The target is a bacterial KTSC domain-containing protein.

Target sequence: MLLKRVVQLDDNGVEDVIEAIYDSSNLLKTTYLPKQQILYIYFKKGVVYSYYNVDKAVYTEFETAESQGTYHNKNFKNNNKYPYSKEFKMLNFEIQNINEEIEEALKNKLSQSNNG

Starting minibinder sequence: QLPRSYLDELRASFERLADRYRRAPSSRDKGRVKHAFIIRARELKRQGNEEAARVFEEVFRELLQ

Predicted structure:
Amino acid sequence: MLLKRVVQLDDNGVEDVIEAIYDSSNLLKTTYLPKQQILYIYFKKGVVYSYYNVDKAVYTEFETAESQGTYHNKNFKNNNKYPYSKEFKMLNFEIQNINEEIEEALKNKLSQSNNG
Amino acid sequence: QLPRSYLDELRASFERLADRYRRAPSSRDKGRVKHAFIIRARELKRQGNEEAARVFEEVFRELLQ
Repeated sequence: MLLKRVVQLDDNGVEDVIEAIYDSSNLLKTTYLPKQQILYIYFKKGVVYSYYNVDKAVYTEFETAESQGTYHNKNFKNNNKYPYSKEFKMLNFEIQNINEEIEEALKNKLSQSNNG
Repeated sequence: QLPRSYLDELRASFERLADRYRRAPSSRDKGRVKHAFIIRARELKRQGNEEAARVFEEVFRELLQ
């Protein structure tokens, strides 16, 4: 489930980078490059994969899916349409920082519900 | 400040990406490695690790030349 998204625009007001964090059993966050059509997926164990040829419509379906893990397994994994690379592994400190962001986003949702 | 072991691990990660860049067989593959490098540096900056990100970018820029 999408928790938070941030969009960075280029000098012409066109979407340059879309970052999102998720409440998911497998995924922490994604970074999507619309101009390059590259989707970077940051998995919970810290490995980061890129998927190529991911157009904006497909990215939007992924971002808004009820389960990003299920969407990934059904649509990206083992699919020649989306070539991929294992890019790098995050260090434990980096993973911890992202988990803290996720925890804060979940905490804010709970506070809104209780006050609500 | 970052622990020394963390900086050592970042350097190793950087060197692996640089090796991938050197070994990439085409301009397209080199471009893909370059974007992975940019994303890595961006993530370090976002997490407040600007010193590590700056060193990472400087060494990679020298490599790309």

Every structure and binding outcome here comes from computational prediction, and none has been measured.

Does the Y6T variant bind the target more tightly than the starting design? Yes, it is predicted to bind more tightly. Tyr6, in the binder's first helix, rests against the target's Phe93, and the smaller threonine does too. Elsewhere, binder Ile39 picks up target Phe88, though these contacts do not clearly explain the gain. This variant becomes the parent, the best design so far and the one on which new swaps are made.

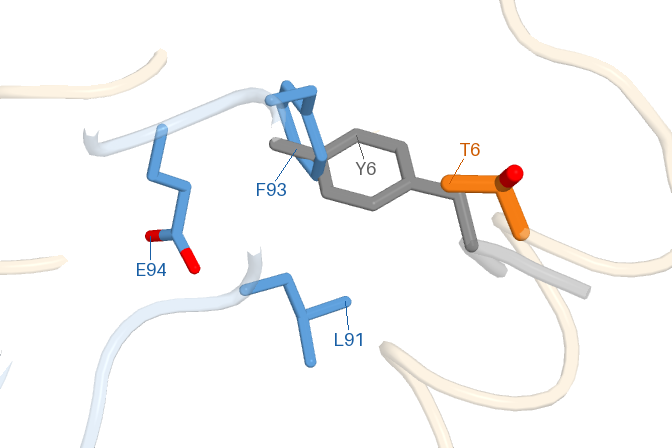
Y6T beside target Leu91, Phe93 and Glu94, with the old side chain gray, the new one orange and target residues blue. In every panel, a dashed line is a polar contact in that particular model; the text goes by what most predictions agree on, which may be fewer bonds.

Is the variant with T6Q and R42V a stronger binder than the parent? No, it is modelled as weaker. Gln6 still meets target Phe93, but valine at position 42, in the second helix, gives up arginine's hydrogen bond to target Gln8. Binder Ile39 also loses target Leu33 and Phe88. Either swap could be responsible, and neither is kept.

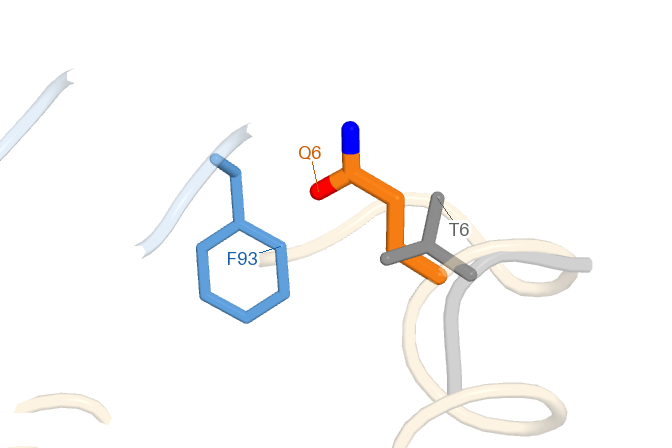
T6Q beside target Phe93.

What is the verdict on R32Y with Q47S? Detrimental, by prediction. In the second helix, Tyr32 keeps arginine's contact with target Tyr52 and adds Ile38. In the following loop, however, Ser47 only grazes target Asn97, to which glutamine made a hydrogen bond. Serine may be too short, though the two effects cannot be separated.

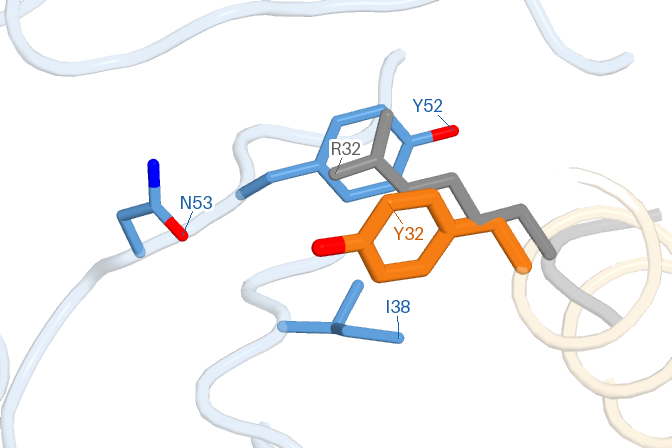
R32Y with target Ile38, Tyr52 and Asn53.

Do R32M and R40Y together tighten binding? No, predicted binding is far weaker. In the parent's second helix, Arg32 touches target Tyr52, while Arg40 lies against target Phe88 and forms a salt bridge with Glu94. The variant cannot be placed reliably on the target, so its contacts are unknown.

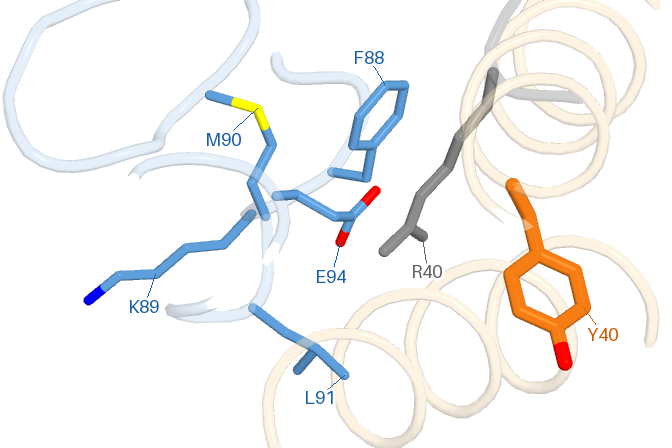
R40Y laid onto the parent's pose, near target Phe88, Met90 and Glu94.

Do S13L and R40W make a stronger binder? No, a much weaker one is predicted. Ser13, in the first helix, only brushes target Lys89, so the loss of Arg40 is the likelier cause: tryptophan offers a broad ring but no charge to pair with target Glu94. Again, no dependable binding arrangement emerges.

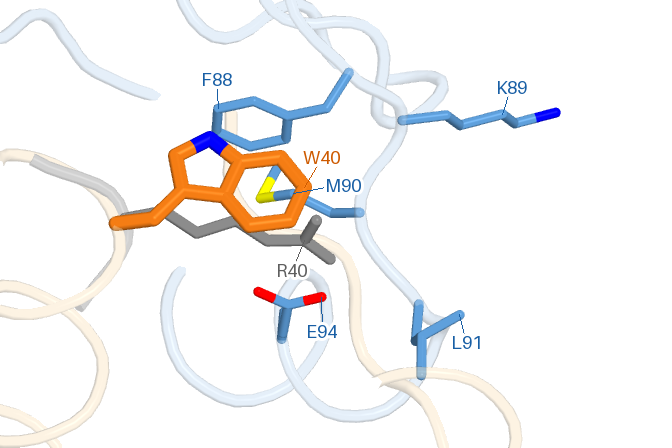
R40W laid onto the parent's pose, near target Phe88, Lys89 and Glu94.

And the verdict on R40V alone? Severely detrimental in the prediction, with no trustworthy placement of the binder. Here the damage belongs to a single swap. Arginine probably suits this site because its long carbon chain can lie along target Phe88 while its positive tip reaches Glu94. Valine has neither the length nor the charge.

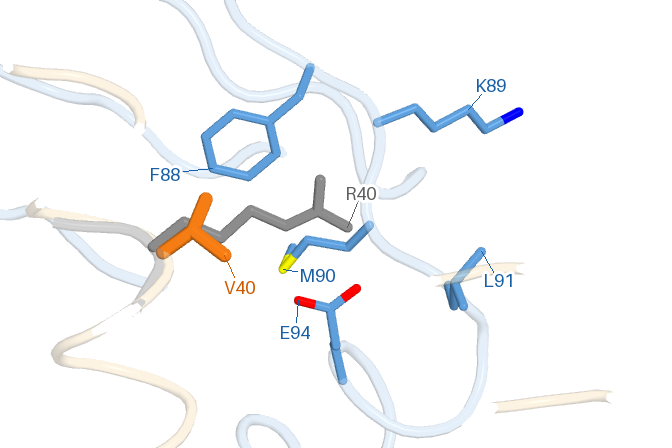
R40V laid onto the parent's pose, near target Phe88, Leu91 and Glu94.

Does the variant with L17M and Q47R hold the target more tightly than the parent? Yes, more tightly as modelled. Met17, in the first helix, preserves leucine's contact with target Phe88. Arg47 keeps glutamine's hydrogen bond to target Asn97 and adds a salt bridge to Glu100. That charge pair may help, although methionine could also contribute. Both swaps carry forward.

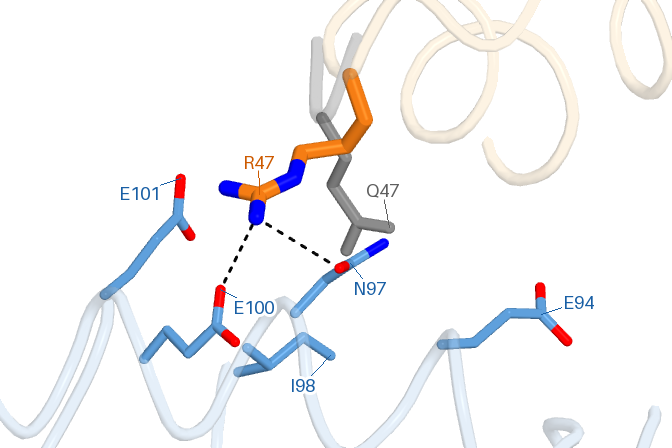
Q47R with target Asn97, Glu100 and Glu101.

Is the variant with I39V, N49Q and A53V a stronger binder? Yes, it is expected to be stronger. In the second helix, Val39 retains target Thr31, Leu33 and Tyr40 but lets go of Phe88. In the loop, Gln49 reaches target Phe93, where asparagine had no lasting contact. Position 53, in the third helix, has no steady target partner before or after. Binder Arg42 gains target Val17, while Arg47 loses its salt bridge. The three swaps share the credit and enter the parent.

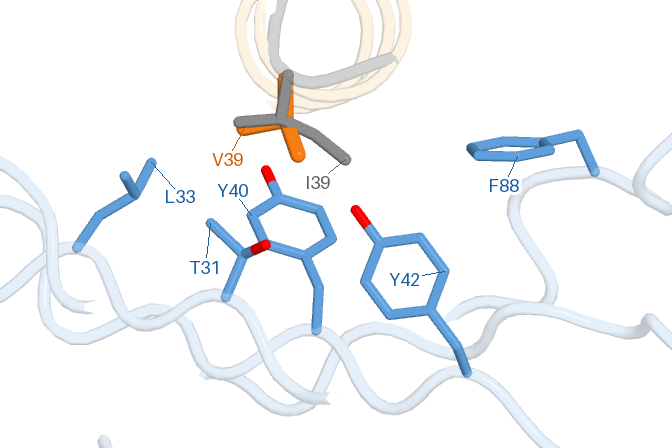
I39V among target Thr31, Leu33, Tyr40 and Phe88.

How should we judge H35T, R40A and E43M together? Strongly detrimental, according to the prediction. All three alter the second helix, where His35 touches target Leu33 and Gln36, Arg40 pairs with target Glu94, and Glu43 pairs with target Lys29. No reliable complex emerges. Given R40V, losing the arginine may be enough to explain this, so we learn little about the other swaps.

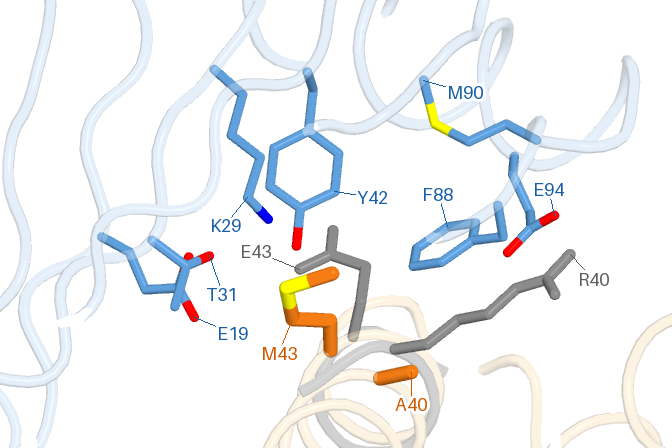
E43M and R40A laid onto the parent's pose, near target Glu19, Lys29, Phe88 and Glu94.

Does the variant with E9Q and R40Y bind more tightly? No, it is computed to bind less tightly. Gln9, in the first helix, touches target Leu91 as glutamate did. Tyr40 lies against target Phe88 and Glu94, replacing the salt bridge with a hydrogen bond. Tyrosine can therefore fit in this setting, unlike in the earlier variant with R32M, but its neutral hydroxyl seems an incomplete substitute for a charge.

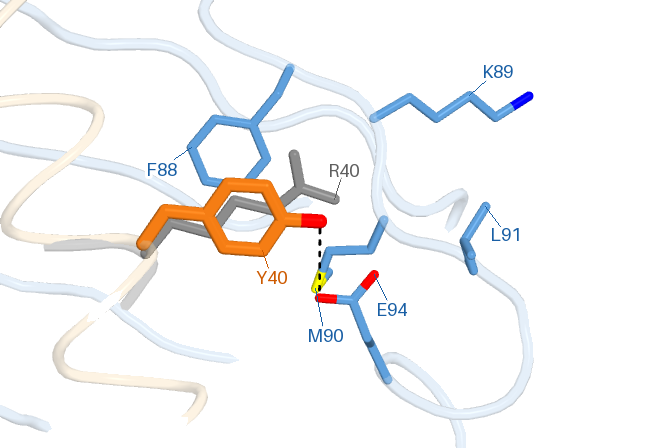
R40Y with target Phe88, Met90 and Glu94.

Is the R40L variant stronger than the parent? No, its predicted binding is far weaker. The binder shifts to a different position, and Leu40 finds no lasting partner in place of target Phe88 and Glu94. Hydrophobic character alone appears insufficient here.

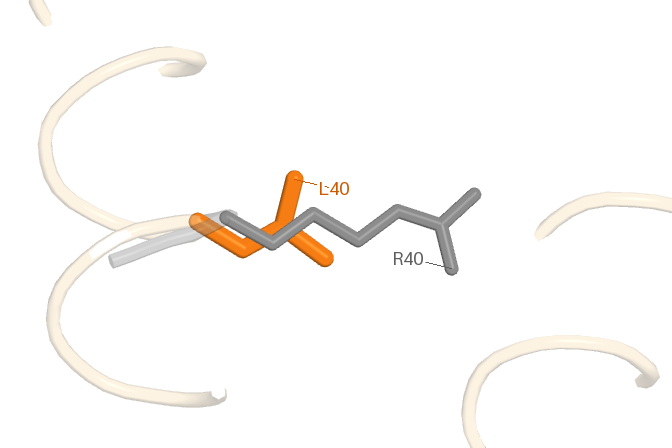
R40L, with the parent laid onto the variant's pose and no target residue near enough to draw.

What is the verdict on L2F, R32K and R42N? Neutral, as predicted, so the parent stays. Phe2, near the binder's amino terminus, keeps leucine's contact with target Phe93, and Lys32 keeps arginine's with target Tyr52. Asn42 abandons target Gln8, Val17 and the salt bridge to Glu19, while binder Gln49 gains a hydrogen bond to target Asn97. Either Arg42 matters less than its contacts suggest, or the other changes compensate.

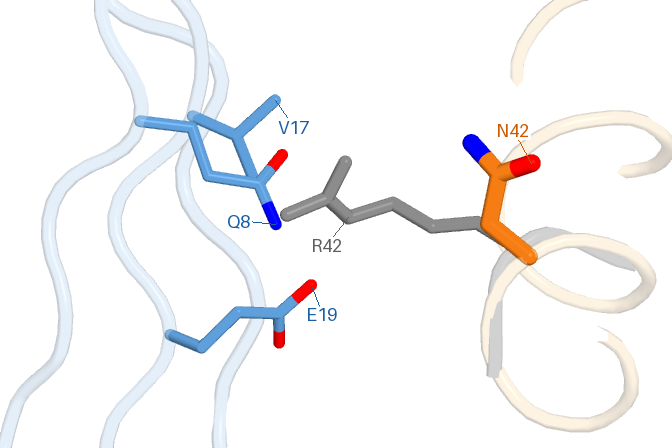
R42N with target Gln8, Val17 and Glu19.

Do E9I and R42L give a tighter grip? No, the modelled grip is about as tight, and neither swap is kept. Ile9 still meets target Leu91. Leu42 retains target Val17 but loses the polar links to Gln8 and Glu19, again suggesting that this arginine is easier to replace than binder Arg40.

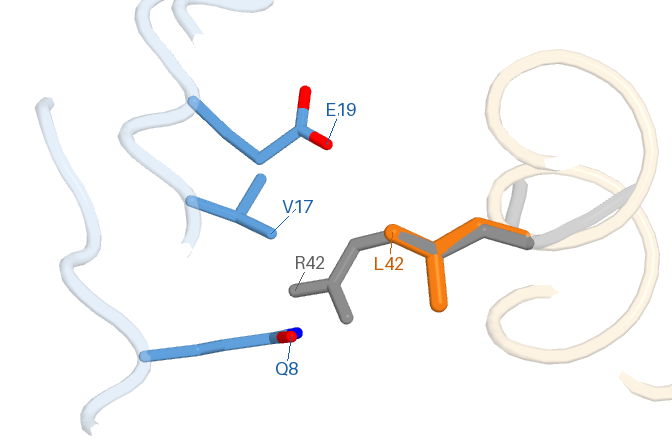
R42L with target Gln8, Val17 and Glu19.

Is the variant with A36F and E43I a stronger binder? No, it is predicted to be much weaker. Ala36, in the second helix, sits against target Tyr40 and Glu87. Phenylalanine adds target Val48 and Phe88, but the backbone hydrogen bond to Tyr40 disappears, and binder Met17 loses Phe88. Ile43 gives up the salt bridge to target Lys29 and only skims the surface. The ring may crowd a snug site, or isoleucine may fit poorly, or both.

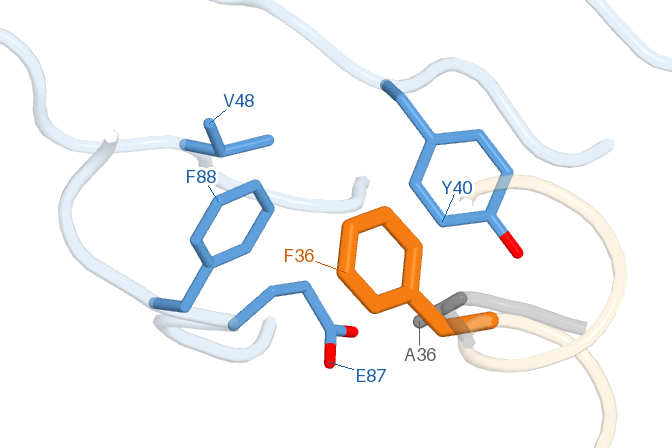
A36F among target Tyr40, Val48, Glu87 and Phe88.

And the verdict on R23A with E43L? Beneficial in the prediction, and both swaps are kept. Position 23, in the first helix, has no steady target contact either way. Glu43 paired with target Lys29 but also lay near the negative Glu19 and Glu101. Leu43 nestles among target Lys29, Tyr42, Met90, Glu94 and Ile98, and its backbone hydrogen-bonds to Asn97. Binder Lys45 gains a salt bridge to target Glu100 as binder Arg46 loses one to Glu101. Better packing and less repulsion plausibly explain the gain, although E43L is not tested alone.

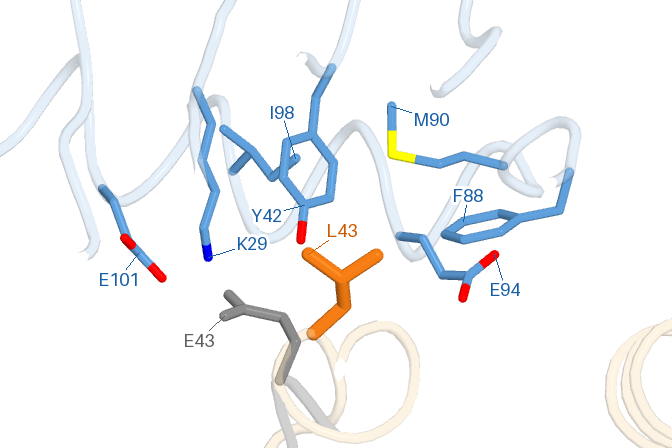
E43L among target Lys29, Tyr42, Met90, Glu94 and Ile98.

Does the variant with L43H and L44N bind more tightly than the parent? No, less tightly by prediction. His43 makes hydrogen bonds to target Lys29 and the Glu94 backbone, but loses leucine's contacts with Tyr42 and Met90. In the adjoining loop, Asn44 keeps target Phe93 and adds a hydrogen bond to Glu94, while binder Lys45 loses its salt bridge. Polar groups must shed water to enter an interface, and the new bonds may not repay that cost and the lost packing.

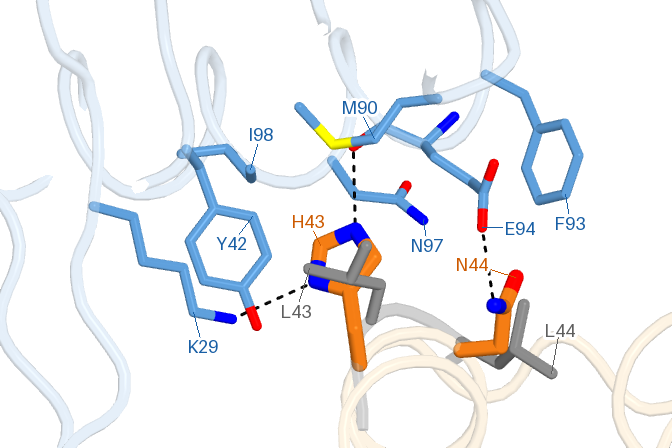
L43H and L44N with target Lys29, Tyr42, Met90, Phe93 and Glu94.

The best design overall carries Y6T, L17M, R23A, I39V, E43L, Q47R, N49Q and A53V, and is predicted to bind far better than the start, with a confidently modelled interface.

Final sequence: QLPRSTLDELRASFERMADRYRAAPSSRDKGRVKHAFIVRARLLKRRGQEEAVRVFEEVFRELLQ

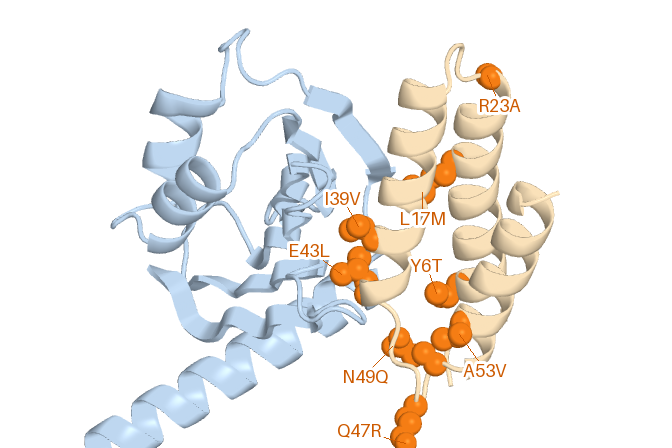
The whole final complex, with the target pale blue, the binder pale orange and side chains that differ from the start as orange spheres.

So what does this target want from a binder? Above all, the predictions favor arginine at binder position 40, lying along target Phe88 and paired with Glu94; every variant without it fares worse. On the same helix, they favor a small residue at 36 against target Tyr40, a compact hydrophobe at 39 against target Thr31 and Leu33, and leucine at 43 reaching target Tyr42, Met90 and Ile98, though these preferences are inferred from combined swaps.

Around that core, the favored design surrounds target Phe93 with Leu2, Thr6, Leu10, Leu44 and Gln49, sets Met17 against target Phe88, and pairs Arg20 with target Glu87. Binder positions 2, 9 and 42 appear more forgiving. The predictions argue against replacing Arg40, combining a bulky residue at 36 with isoleucine at 43, or trading both leucines at 43 and 44 for polar side chains, even when that brings new hydrogen bonds.